Interviewer: A tryptophan, with two aspartates nearby, marks this site on the kringle domain of human tissue-type plasminogen activator.

The target is: CYEDQGISYRGTWSTAESGAECTNWNSSALAQKPYSGRRPDAIRLGLGNHNYCRNPDRDSKPWCYVFKAGKYSSEFCSTPAC

The starting minibinder is: QMTFRSPEELLSFSRRYLEELRERGGTAEDLERLRAAAFRFAAENPGRENRTALDTAYDLVAELAAQ

Structure prediction before any mutation:
Amino acid sequence: CYEDQGISYRGTWSTAESGAECTNWNSSALAQKPYSGRRPDAIRLGLGNHNYCRNPDRDSKPWCYVFKAGKYSSEFCSTPAC
Amino acid sequence: QMTFRSPEELLSFSRRYLEELRERGGTAEDLERLRAAAFRFAAENPGRENRTALDTAYDLVAELAAQ
């Protein structure tokens, strides 16, 4: 579960609200995205070699990139709030 | 000059800017200027619509760079 907006969330939930599986933040497919596990500050943001929901940009809750309709887009996760 | 007040402004500017670069032959510095401005806009204005516009701008840059 996450507290508040999930900015500090470091759990292992990996499914977006649509039911789609989150994409690994270090995937080469995300290398050109503004938030990827390949950034120098990735560890501080909770990003890395995993597909867990995170909140690197201070949005309202954890999210991840998902592959849908031939493209990657961000979706909020169904990570339970505490 | 590269400041935006809405996701619509970011996307409209991005499309026009990149089309001009495609026509004139832009540089990597030109692409980075747009990426940096888009990132700043989203960092100053958290929210899903603004992040979606940021993602779209980055995708457009990547598409141009691949051509």

What are the comparisons based on?

Designer: Every structure and effect comes from a computed model of the interface, and none is measured.

Interviewer: Take the start as the baseline. What about tyrosine in place of the binder's Phe39, aspartate in place of Pro46 and phenylalanine in place of Arg48?

Designer: Phe39 rests against target Pro34 and Tyr35, Pro46 against target Arg58, and Arg48 against target Phe76. The calculation strongly disfavors this design. It has no reliable placement, and no single mutation can take the blame.

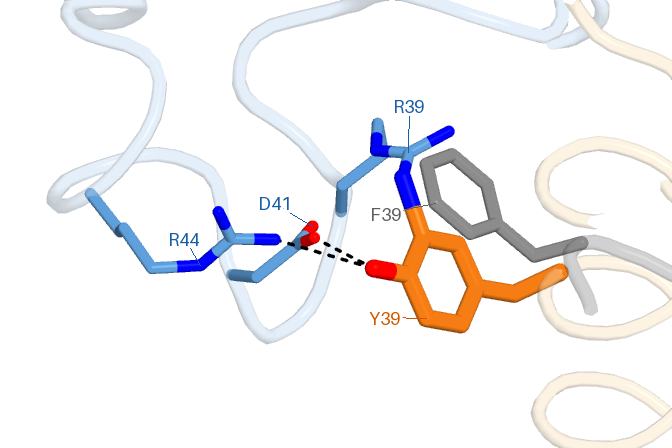
Tyrosine (orange) in place of Phe39 (gray), with target Arg39, Asp41 and Arg44 (blue) and the old binder overlaid on the new pose. Here and below, any dashes link polar atoms that lie close in one sampled model; the text goes by what most predictions agree on, which may be fewer bonds.

Interviewer: And serine in place of Ala43, with tryptophan in place of Tyr58?

Designer: Ala43, in helix 2, has no consistent target contact, while Tyr58, in helix 3, lies on target Lys33 and Pro34. This design is less likely to bind, by the model. Its docking is uncertain, leaving the cause open.

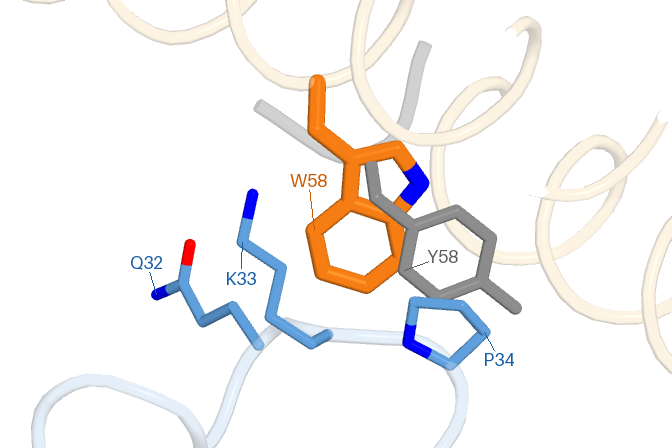
Tryptophan in place of Tyr58, with target Gln32, Lys33 and Pro34.

Interviewer: What about tyrosine in place of both Phe39 and the binder's Asp59?

Designer: Phe39 meets target Pro34 and Tyr35 from helix 2, and Asp59 forms a salt bridge from helix 3 to target Lys33. A weaker binder is expected, with no dependable pose. The lost charge pair or the added hydroxyl at 39 could be responsible.

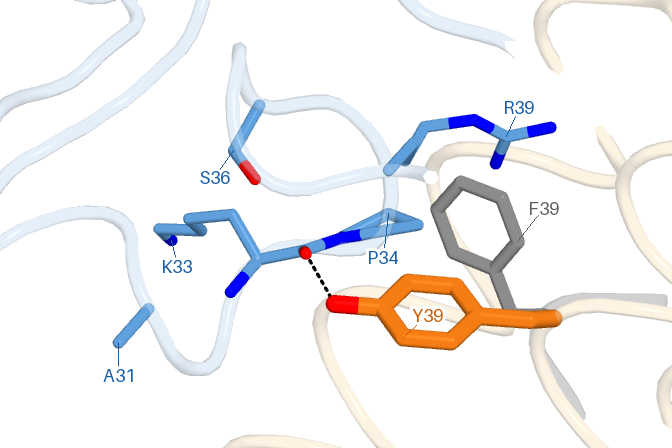
Tyrosine in place of Phe39, with target Lys33, Pro34 and Arg39 and the old binder overlaid on the new pose.

Interviewer: Histidine in place of Arg51?

Designer: From helix 3, Arg51 forms salt bridges with target Asp57 and Asp59, lies against target Trp63 and Ser74, and hydrogen-bonds to that serine. The model makes this design far less likely to bind and cannot place it with confidence. Histidine, shorter and mostly neutral, probably cannot engage both aspartates.

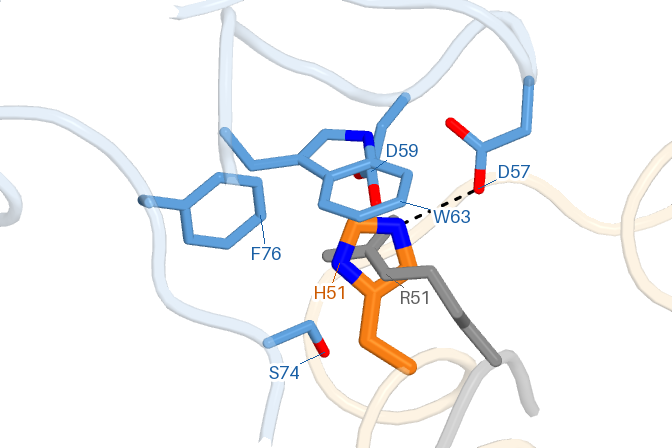
Histidine in place of Arg51, with target Asp57, Asp59, Trp63 and Ser74.

Interviewer: How about serine in place of Gly47 and asparagine in place of Asp55?

Designer: Gly47, in a loop, grazes target Asp59. Asp55, in helix 3, touches and hydrogen-bonds to target Tyr65. The calculation favors the pair, which becomes the baseline. Ser47 still only grazes the aspartate, while Asn55 keeps the Tyr65 contacts and adds target Pro34. This comparison alone cannot divide the credit.

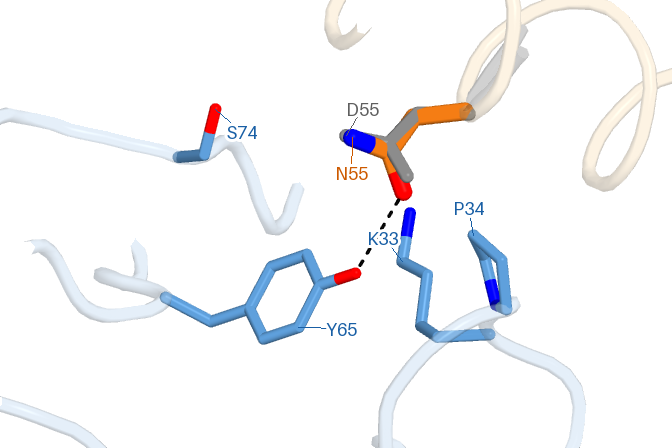
Asparagine in place of Asp55, with target Pro34, Tyr65 and Ser74.

Interviewer: And aspartate back in place of Asn55?

Designer: Asn55 touches target Pro34 and Tyr65, hydrogen-bonding to the latter. The design is slightly favored and becomes the baseline. Aspartate makes the same contacts, so they don't explain the edge. Only Ser47 now differs from the start, which points to it for the earlier gain, perhaps because serine makes the loop less flexible than glycine does.

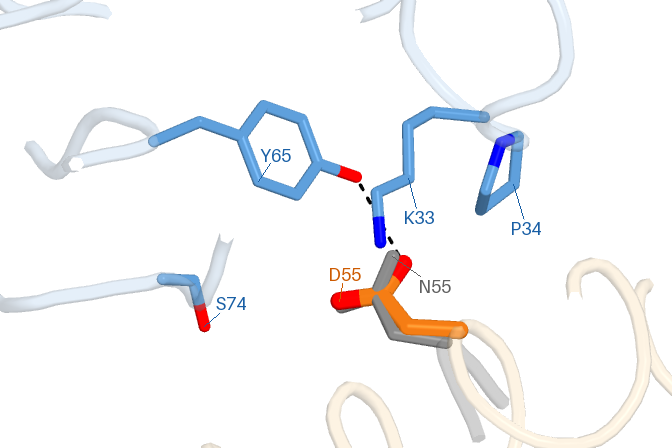
Aspartate in place of Asn55, with target Pro34, Tyr65 and Ser74.

Interviewer: What does phenylalanine in place of Arg51 do?

Designer: Arg51 still pairs with both target aspartates beside Trp63 and Ser74. This is expected to be a much weaker binder, and no trustworthy pose emerges. As with histidine, a ring seems a poor substitute for a long, positively charged side chain.

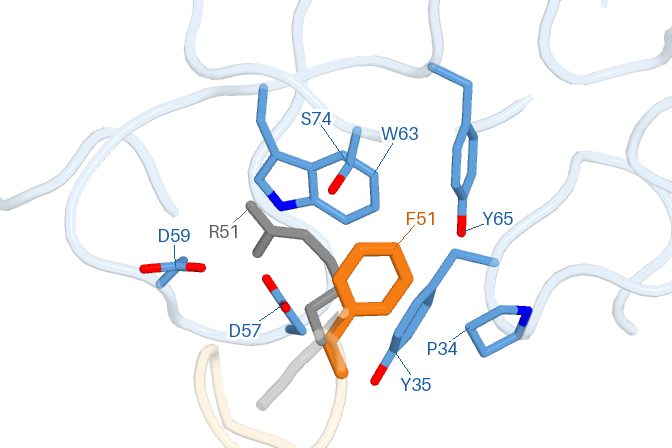
Phenylalanine in place of Arg51, with target Asp57, Asp59, Trp63 and Ser74.

Interviewer: Consider histidine in place of Arg48, tryptophan in place of Tyr58 and glutamate in place of Ala65.

Designer: All sit in helix 3. Arg48 leans on target Phe76, and its backbone hydrogen-bonds to target Asp59. Tyr58 covers target Lys33 and Pro34, and Ala65 has no lasting contact. By the model, this design is more likely to bind, so all three mutations join the baseline. His48 keeps the old contacts and adds a hydrogen bond to the backbone of target Ser74. Trp58 covers the same pair, Glu65 brushes target Gln32, and binder Asp55 leaves target Pro34. The new hydrogen bond may help, but its effect isn't isolated.

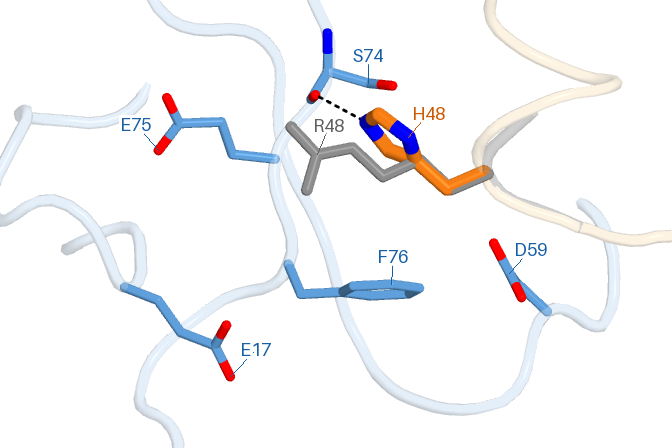
Histidine in place of Arg48, with target Asp59, Ser74 and Phe76.

Interviewer: Glutamine in place of Thr52?

Designer: Thr52, in helix 3, only skims target Ser74. The calculation disfavors the change. Glutamine skims it too, but His48 loses its bond to that serine, and binder Pro46 and Ala62 part from target Arg58 and Gln32, respectively. The longer side chain may shift how the binder sits.

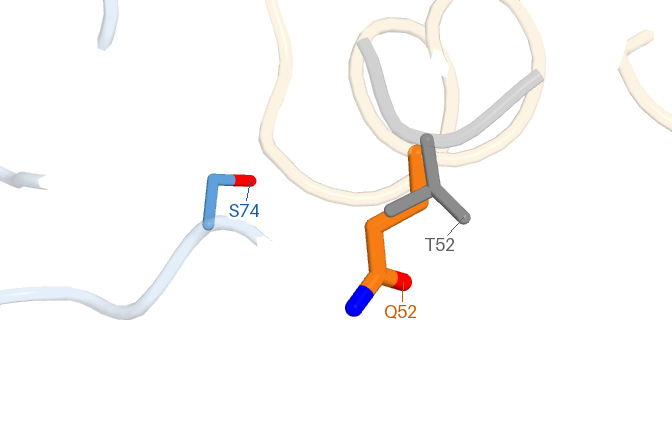
Glutamine in place of Thr52, with target Ser74.

Interviewer: What about tyrosine in place of Pro46?

Designer: That loop proline rests on target Arg58. Binding is far less likely, by the model, and the placement is unreliable. Proline's rigid ring may shape the loop, or tyrosine may simply be too bulky.

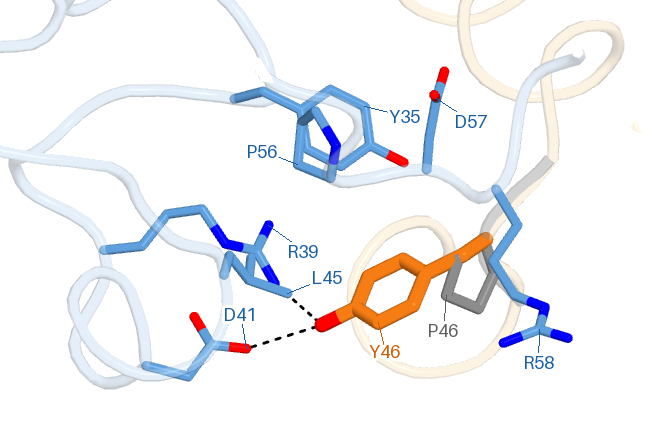
Tyrosine in place of Pro46, with target Tyr35, Asp57 and Arg58 and the old binder overlaid on the new pose.

Interviewer: And tyrosine in place of Trp58?

Designer: Trp58 lies across target Lys33 and Pro34. The calculation has no real preference, so the baseline keeps tryptophan. Tyrosine touches the same pair, while binder Asp55 regains target Pro34 and binder Ala62 loses target Gln32. Either ring seems adequate, suggesting that His48, Glu65 or both supply the gain in the design that introduces them.

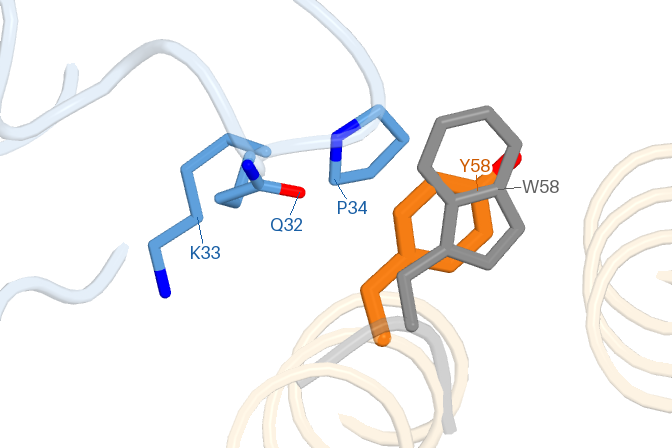
Tyrosine in place of Trp58, with target Gln32, Lys33 and Pro34.

Interviewer: Suppose tyrosine in place of Trp58 comes with arginine in place of Ala43 and serine in place of Asn50.

Designer: Trp58 covers target Lys33 and Pro34, and the other two make no regular target contact. The combination is expected to be a weaker binder. Tyr58 keeps both partners, and Arg43 and Ser50 find none. Binder Phe39 trades target Pro34 for Arg39, and His48 loses its bond to target Ser74. Binder Arg51 and Asp55 settle against target Asp59 and Pro34, respectively. Since tyrosine alone is neutral, the other mutations are the likelier cause, perhaps by altering the binder's own packing.

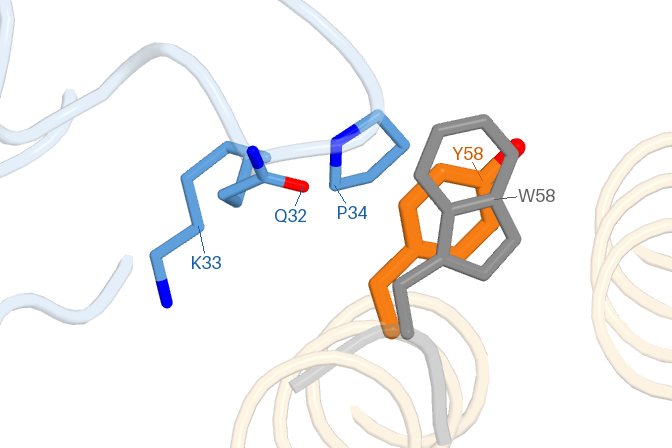
Tyrosine in place of Trp58, shown beside target Gln32, Lys33 and Pro34.

Interviewer: Tyrosine in place of Leu54?

Designer: Leu54, in helix 3, sits against target Pro34. The design is heavily disfavored by the calculation, with no convincing pose. Leucine plausibly fits the nonpolar proline ring in a space too tight for tyrosine.

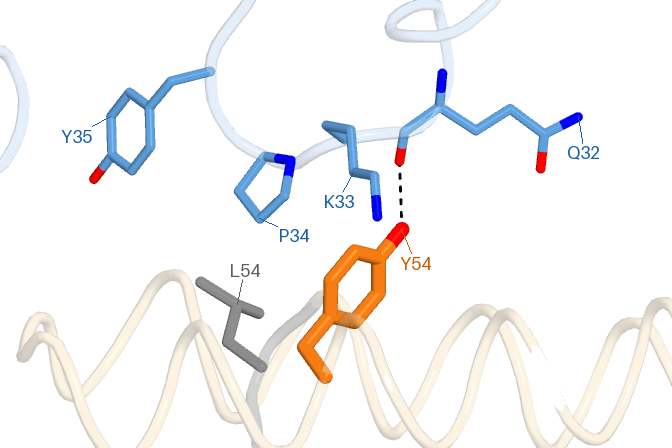
Tyrosine in place of Leu54, with target Lys33, Pro34 and Tyr35.

Interviewer: How does isoleucine in place of Thr52 fare?

Designer: Thr52 has just its glancing contact with target Ser74. A much weaker binder is expected. Isoleucine touches the serine as lightly, while binder Asp55 gains a hydrogen bond to it and His48 loses one. Glutamine costs that His48 bond too, so extra bulk may be the problem, though the contacts don't explain so large a drop.

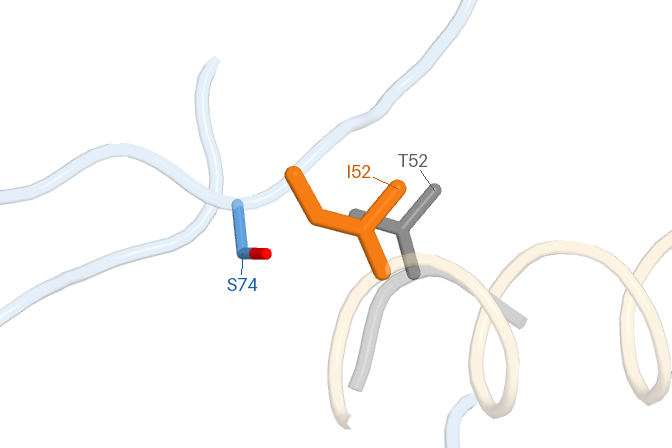
Isoleucine in place of Thr52, with target Ser74.

Interviewer: What about serine in place of Ala42, with arginine in place of both His48 and Glu49?

Designer: Ala42, in helix 2, and Glu49, in helix 3, lack stable target contacts, while His48 engages target Asp59, Ser74 and Phe76. The model rates this design less likely to bind. Arg48 keeps those interactions, and Ser42 and Arg49 add none, but binder Pro46 loses target Arg58. A shifted loop is possible, though no one mutation can be singled out.

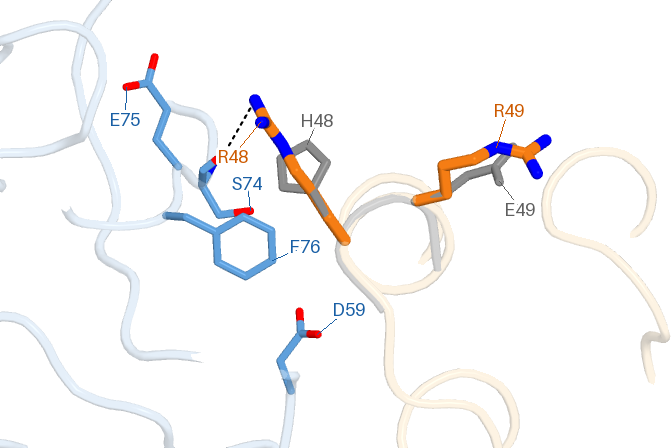
Arginine in place of both His48 and Glu49, with target Asp59, Ser74, Glu75 and Phe76.

Interviewer: Which design comes out best overall?

Designer: The one with serine in place of Gly47, histidine in place of Arg48, tryptophan in place of Tyr58 and glutamate in place of Ala65. The calculation strongly favors it over the start, with moderate confidence in its interface.

Its sequence is: QMTFRSPEELLSFSRRYLEELRERGGTAEDLERLRAAAFRFAAENPSHENRTALDTAWDLVAELEAQ

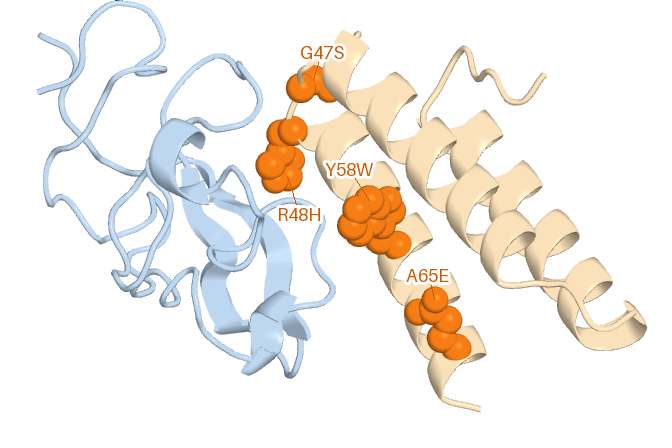
The whole final complex, with the target pale blue, the binder pale orange and side chains that differ from the start as orange spheres.

Interviewer: So what does this target want from a binder?

Designer: The predictions favor arginine at binder position 51, lying against target Trp63 and pairing with target Asp57 and Asp59. Around target Pro34, they favor leucine at 54 and either tryptophan or tyrosine at 58. Position 55 suits a hydrogen-bonding partner for target Tyr65, with aspartate slightly ahead of asparagine. In the loop, they favor proline at 46 and serine at 47.

Histidine at 48 and glutamate at 65 are supported only jointly. Binder Phe39, on target Pro34 and Tyr35, and binder Asp59, paired with target Lys33, look worth keeping, though neither changes alone. The predictions argue against rings at 51, tyrosine at 46 or 54, and larger replacements for Thr52, however lightly it touches the target.